The site on this STAS/SEC14 domain-containing protein from Actinomycetota poses an awkward chemical problem. Acidic side chains and arginines lie interspersed with small hydrophobic patches across helices, strands and loops, so a binder has to cover nonpolar surface without stranding polar groups.

Target: MRCEWLEENGLRFLCVDYRGGLSKDEMLTLLEQQVGEVEAAGHGARVLILVDPNDRPHPDFLDAVKHAYRERMDPAGAKVAFVGVSGIGRSVVRGLQLMAGGLGALAFPARDKALEYLAR

The starting binder is a nanobody (VHH): QVQLQESGGGLVQAGGSLRLSCAASGNTSSIRWTGWYRQAPGKEREFVAGIFSSGTTNYADSVKGRFTISRDNAKNTVYLQMNSLKPEDTAVYYCAVNLKGRVSSRYFNPYWGQGTQVTVSS

Here is the predicted structure of the unmutated complex.
């Protein structure tokens, strides 16, 4: 499954896997699953997001991500860590961090560093 | 391959203290996180405390302020200082280590120690 709750290193988090060459529509479906799980958890969910370093997601998906973070993820108090972000993806994550409502969204070079951030 | 040796369990009265040790041997340079779990009879194993190789710590809510995890890098040993012990802390305590290179797994699958019994009498 691409969107599931995991426990690792004493930490419960939602793991969302965008890797594997997903289409725009598959990514949009996964985004709604992600947001739905975050909202269902109440407040303060920890989220680990895995992406392919060289993926170039469709602009419509990137727009949907920005909207979902501002309107749904941030109000739910989600703390988000990305793994696999490169180049242009770093600008997207920085944009999410700088949007109104300010998420604790950061990008990390490895899963263990991301989990350490989520544990804080 | 990592081998774990736990020690420090025993019988103690409520309000007392114990220090558990988890000594690691073998491929210890790959350890990224060491933690303690506990399991009481008839209950699921639950997280207690953990420490990342960087020194960042995390705790279950039920033990915050009473338990302290620490690491002696020279001895490859992680300690769990348990203060203000309560009867509900009675359990078998297990050391667990997570190694580098397990990042693609969907499931937490650490190496486990054999466990040490902690019994807190009222």
């Amino acid at each position: 499954m691409r969107c599931e709750w995991l426990e690792e290193n004493g930490l419960r988090f939602l793991c969302v896997d965008y890797r594997g060459g997903l289409s725009k529509d598959e990514m949009l479906t996964l985004l709604e699953q992600q947001v739905g799980e975050v909202e269902a958890a109440g407040h303060g969910a920890r989220v680990l997001i895995l992406v392919d370093p060289n993926d170039r997601p469709h602009p419509d998906f990137l727009d949907a991500v920005k909207h979902a973070y501002r309107e749904r993820m941030d109000p739910a108090g989600a703390k988000v860590a990305f793994v696999g972000v490169s180049g242009i993806g770093r600008s997207v994550v920085r944009g999410l961090q700088l949007m109104a409502g300010g998420l604790g969204a950061l990008a990390f070079p490895a899963r263990d560093k991301a989990l350490e951030y989520l544990a804080r | 391959q990592v081998q774990l040796q736990e020690s420090g369990g025993g019988l103690v009265q409520a309000g007392g203290s114990l220090r558990l040790s988890c000594a690691a041997s073998g491929n210890t340079s790959s350890i990224r996180w060491t933690g303690w779990y506990r399991q009481a009879p008839g209950k699921e194993r639950e997280f207690v405390a953990g420490i990342f190789s960087s020194g960042t710590t995390n705790y279950a809510d039920s033990v915050k302020g009473r338990f302290t995890i620490s690491r002696d890098n020279a001895k490859n040993t992680v300690y769990l200082q348990m203060n203000s012990l309560k009867p509900e802390d009675t359990a078998v305590y297990y050391c667990a280590v997570n190694l580098k290179g397990r990042v693609s797994s969907r499931y937490f699958n650490p190496y486990w120690g054999q466990g040490t019994q902690v019994t807190v009498s009222s």

All structures and outcomes here are unverified model predictions, not measurements. Numbering is sequential along each chain, not by an antibody scheme. Each mutant is built on and compared with the template, meaning the best design so far.

Take V103D+S105K in CDR3 first. Val103 packs against target Arg111 and hydrogen-bonds to it through the backbone, while Ser105 only grazes that arginine. The predicted grip stays about as it was, so the template stands. Lys105 forms a salt bridge with target Asp17 but sits near target Arg19, and Asp103 hardly reaches Arg111. Gains and losses may cancel.

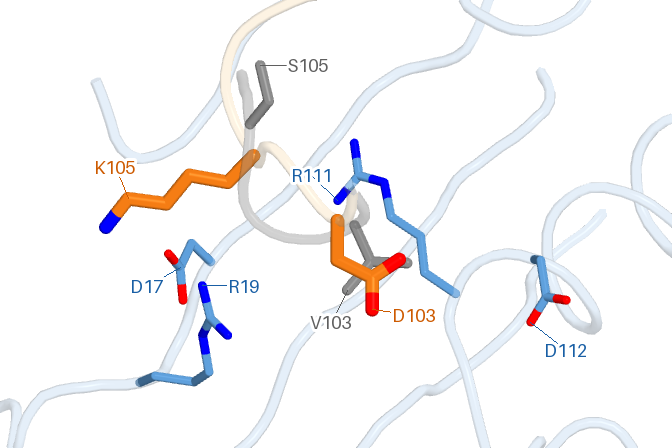
V103D+S105K near target Asp17, Arg19, Arg111 and Asp112, with old side chains gray, new ones orange and target residues blue. Here and below, any dashes link polar atoms that lie close in one sampled model; the discussion ignores those that don't recur across predictions.

R32Y replaces a CDR1 arginine that forms a salt bridge with target Asp112. Carrying it, the binder is improved in predicted binding and becomes the template. Tyr32 packs on target Asn9 and Asp112 and hydrogen-bonds to Asn9. A ring with a polar tip apparently offers more here than an ion pair, which must compete with water.

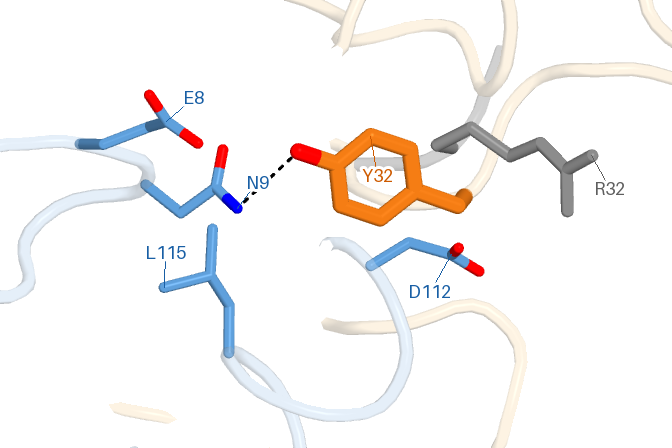
R32Y beside target Glu8, Asn9, Asp112 and Leu115.

In T56W+S104I, the outgoing CDR2 threonine hydrogen-bonds to target Glu116, and the CDR3 serine has no lasting contact. Were the binder to take on both, the expected result would be better binding, so both go forward. Trp56 lies against target Arg120. Ile104 packs on target Arg19, Leu50 and Val83, with a backbone hydrogen bond to Arg19. Added nonpolar burial is a plausible reason, though the credit can't be divided.

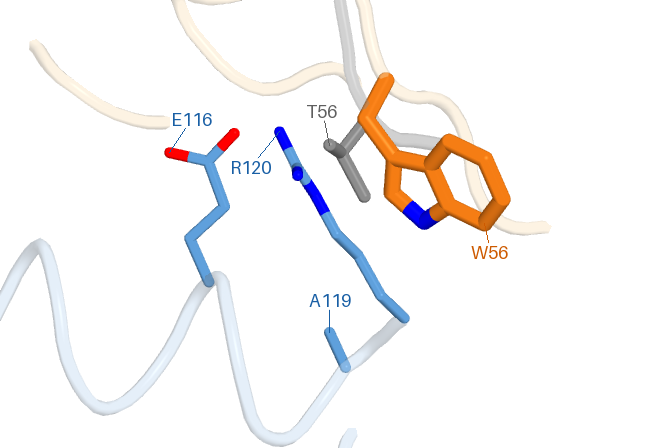
T56W with target Glu116, Ala119 and Arg120.

N98E changes a CDR3 asparagine that hydrogen-bonds to target Asn9. My read of the prediction is a large loss in affinity, and the template stays. No reliable pose emerges, so there are no new contacts to inspect. Glutamate is longer, charged and unable to donate a hydrogen bond, any of which could spoil an amide pairing.

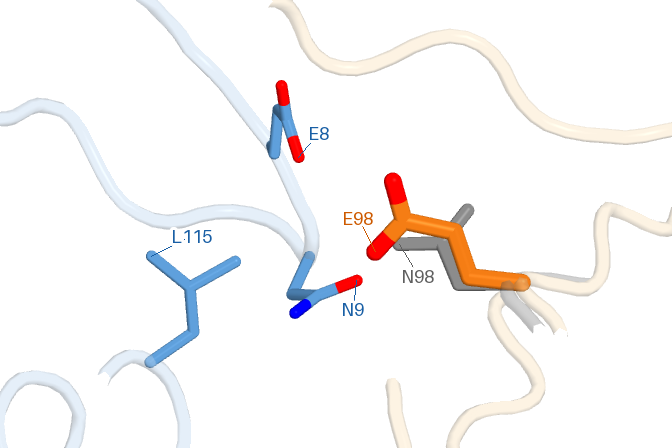
N98E laid onto the template's pose, near target Glu8, Asn9 and Leu115.

Next is W56F+S105V. Trp56 rests on target Arg120, and the backbone of Ser105 now hydrogen-bonds to target Arg111. With this pair, the binder is predicted to bind more avidly, making a new template. Phe56 touches both Ala119 and Arg120 of the target, and Val105 keeps the backbone bond. Binder Tyr32 also gains a hydrogen bond to target Glu8, while binder Arg106 and Tyr107 lose their polar links to target Glu4. The benefit may come from the interface resettling as a whole.

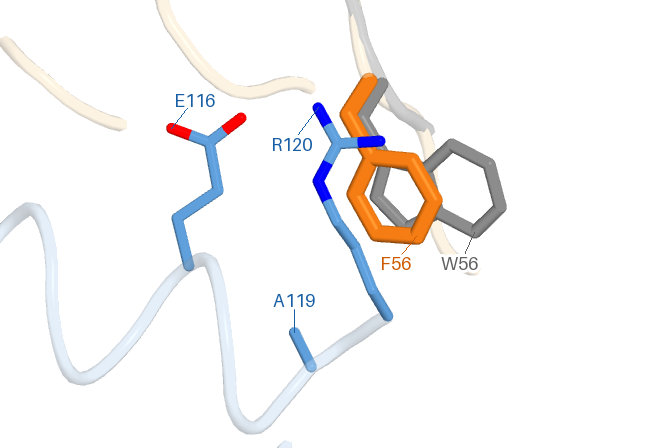
W56F with target Glu116, Ala119 and Arg120.

V105T+Y107F alters that valine, with its backbone bond to target Arg111, and a tyrosine that skims target Leu6, Glu7, Glu8 and Arg111. The modelled grip is loosened, and neither is kept. Thr105 retains the bond and Phe107 only brushes Glu8, but binder Tyr32 loses its bond to Glu8 and binder Arg106 leaves target Cys15. Small changes in polarity may be shifting the loop.

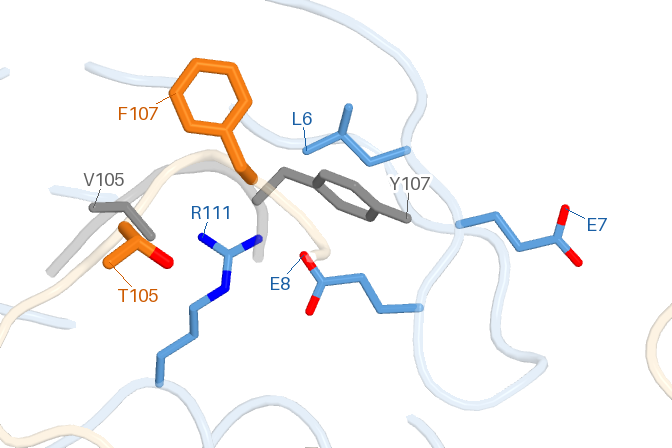
V105T+Y107F near target Leu6, Glu7, Glu8 and Arg111.

F52K+N58Y changes two CDR2 residues. Phe52 packs on target Asn9, Glu116 and Ala119, and Asn58 hydrogen-bonds to the Asn9 backbone. Carrying both, the binder is severely impaired in predicted binding, and the template holds. The model finds no trustworthy pose. Losing the ring or crowding the backbone contact could each be responsible.

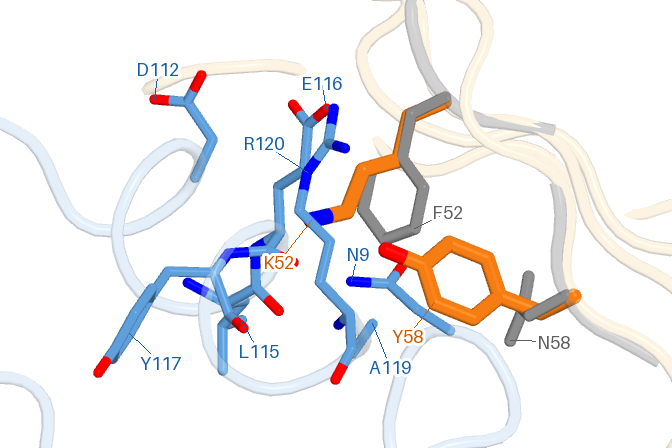
F52K+N58Y laid onto the template's pose, near target Asn9, Leu115, Glu116 and Ala119.

S54G+Y107L removes a serine hydrogen bond to target Glu116, along with the tyrosine's glancing contacts. Were the binder to adopt it, the computed result would be a large loss of binding, so it is dropped. Gly54 scarcely meets Glu116, and Leu107 makes no steady contact. Binder Ile104 also loses its bond to target Arg19 and its packing on Val83, suggesting that the disturbance spreads along CDR3.

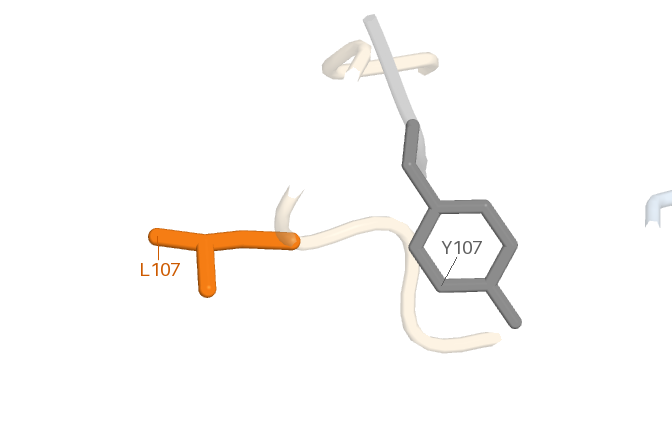
Y107L, with the old binder laid onto the new pose and no target residue close enough to draw.

In K100E+I104V, the starting points are a lysine just touching target Asp112 and the isoleucine seated on target Leu50 and Val83. Going by the model, this is probably a large loss in affinity, and the template is retained. Glu100 presses a negative charge against Asp112, Val104 has no lasting contact, and binder Val105 loses its bond to target Arg111. Repulsion and shorter reach are both credible causes.

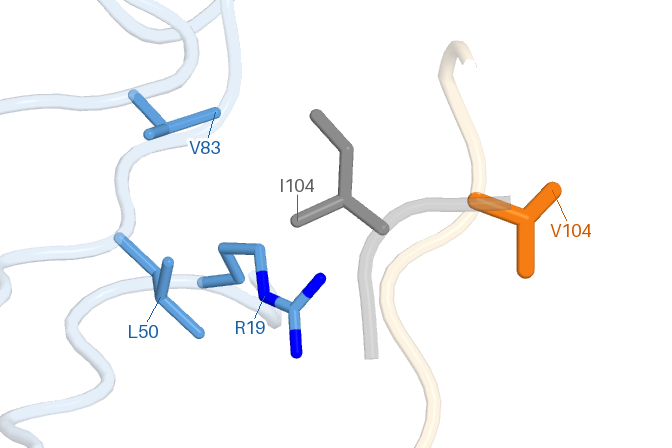
I104V with target Arg19, Leu50 and Val83.

F52R changes only the ring that covers target Asn9, Glu116 and Ala119. With it, the binder is expected to bind far less avidly, so Phe52 stays. As with the lysine-bearing mutant, no dependable pose appears. Despite the acidic Glu116 nearby, this spot seems to need a nonpolar face more than a positive charge.

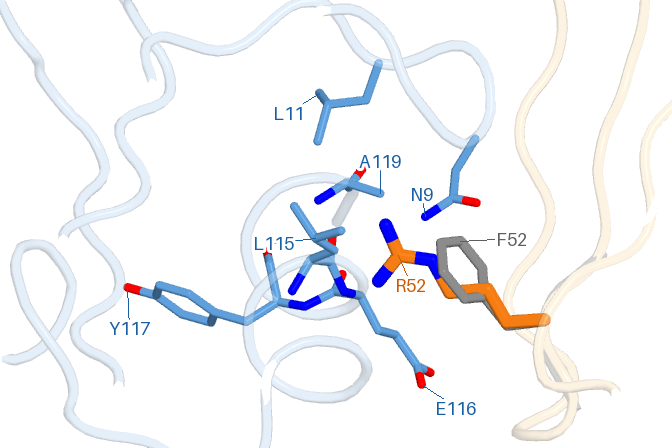
F52R laid onto the template's pose, near target Asn9, Leu11, Leu115, Glu116 and Ala119.

F56W+G101S swaps the phenylalanine on target Ala119 and Arg120 and a CDR3 glycine with no steady contact. The predicted grip is essentially unchanged, as is the template. Trp56 packs on Arg120 alone, Ser101 makes no regular contact, and binder Val105 gains packing on target Arg111. Either ring seems acceptable at 56, which cautions against crediting Phe56 alone for the earlier gain.

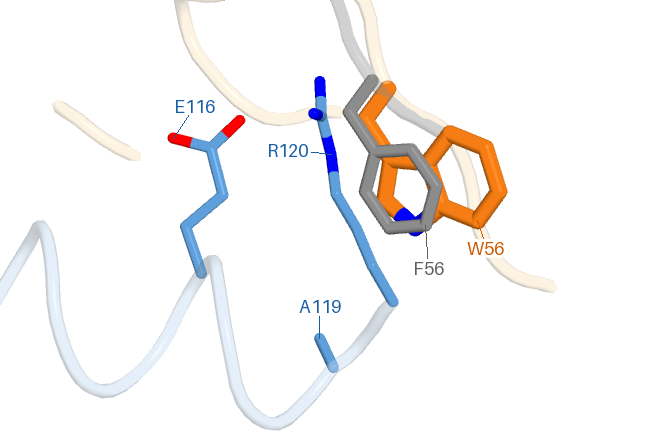
F56W with target Glu116, Ala119 and Arg120.

S54R+R106H replaces the serine bonded to target Glu116 and a very busy arginine. Arg106 forms a salt bridge with target Asp17, packs on Cys15 and hydrogen-bonds to Met1 and Arg111, albeit near the target's Arg2 and Arg19. This mutant is greatly impaired in modelled binding and is set aside. His106 only grazes Asp17, while Arg54 packs on Glu116 but approaches target Lys113. The lost network and the new repulsion could both contribute.

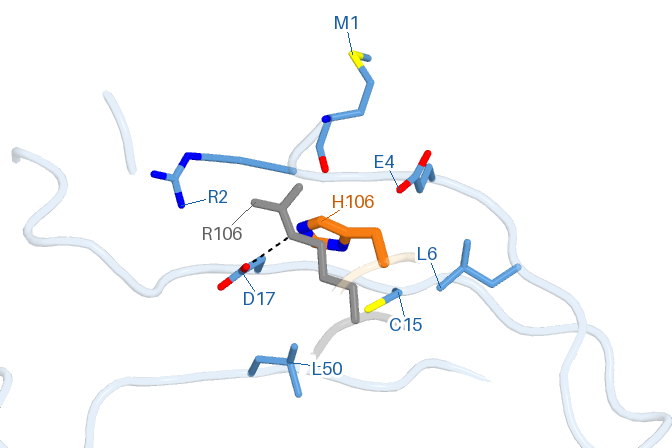
R106H among target Met1, Arg2, Cys15 and Asp17.

F108W enlarges a CDR3 ring that lightly touches target Glu8 and Arg111. Were the binder to take it on, the prediction would be weaker binding, so the template stands. Trp108 packs on Glu8, and some contacts appear elsewhere, but binder Tyr32, Phe52 and Ile104 lose interactions with target Glu8, Asn9 and Arg19, respectively. The extra bulk probably nudges other residues out of place.

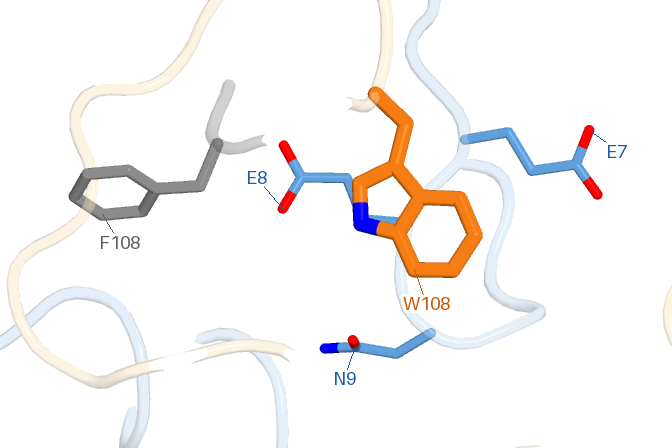
F108W near target Glu7, Glu8 and Asn9, with the old binder laid onto the new pose.

R106S+F108L shortens both the arginine paired with target Asp17 and the ring skirting target Glu8 and Arg111. I read the prediction as a probable loss in affinity, and the pair is not kept. Leu108 packs on Arg111, but Ser106 merely brushes target Leu6, and binder Ile104 slips off target Val83. Losing the arginine's network is the likelier cause, though leucine isn't tested alone.

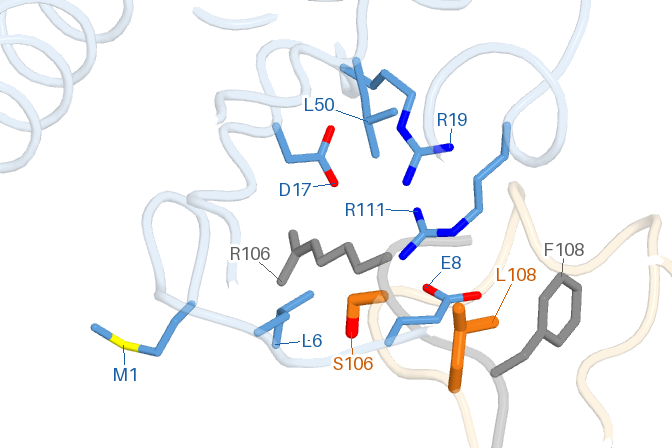
R106S+F108L near target Met1, Glu8, Asp17 and Arg111.

G101S+F108V changes the glycine that lacks steady contacts and the same ring at the edge of target Glu8 and Arg111. With both, the binder may well bind more avidly, according to the model, and it becomes the template. Val108 packs on Glu8, binder Val105 packs on Arg111, and Ser101 again has no steady partner. A compact residue at 108 may let the loop settle. However, the Val105 packing also appeared in the other Ser101 mutant, so the serine may play a part.

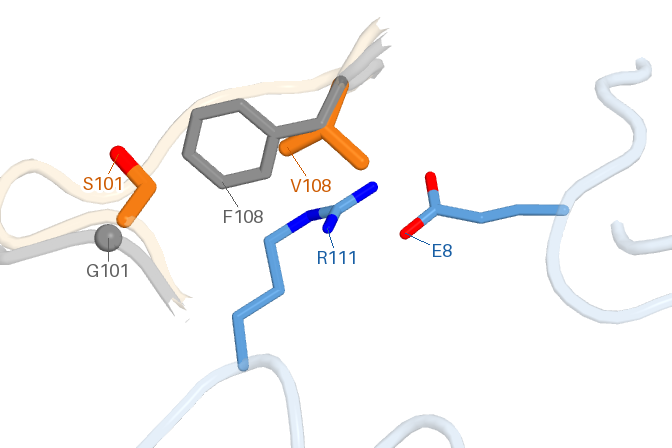
G101S+F108V with target Glu8 and Arg111.

That mutant is the best overall. It carries R32Y+T56F+G101S+S104I+S105V+F108V, has a confidently modelled interface, and is predicted to bind far better than the start.

Final design: QVQLQESGGGLVQAGGSLRLSCAASGNTSSIYWTGWYRQAPGKEREFVAGIFSSGFTNYADSVKGRFTISRDNAKNTVYLQMNSLKPEDTAVYYCAVNLKSRVIVRYVNPYWGQGTQVTVSS

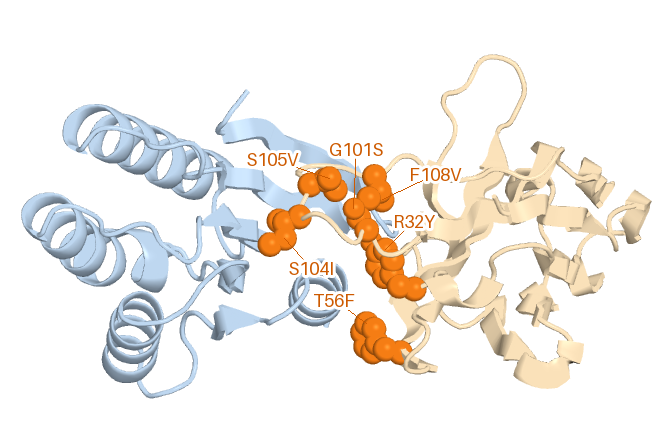
The final complex, with the target pale blue, the binder pale orange and side chains that differ from the start as orange spheres.

The predictions favor a binder that surrounds target Asn9 with aromatic rings (Tyr32, Trp33, Phe52) and neutral amides (Asn58, Asn98). Along the target helix, they favor a small hydrogen-bond donor at binder position 54 for Glu116 and an aromatic ring at 56 against Arg120. In CDR3, the favored arrangement has Ile104 reaching target Leu50 and Val83, Val105 against target Arg111, Arg106 paired with target Asp17, and a compact Val108 on target Glu8, although these preferences come from paired substitutions.

The clearest things to avoid in the model are arginine at 52, glutamate at 98 and tryptophan at 108. With less certainty, the predictions also argue against an acid at 100 facing target Asp112, shorter side chains at 104 or 106, and replacing Ser54 or Tyr107.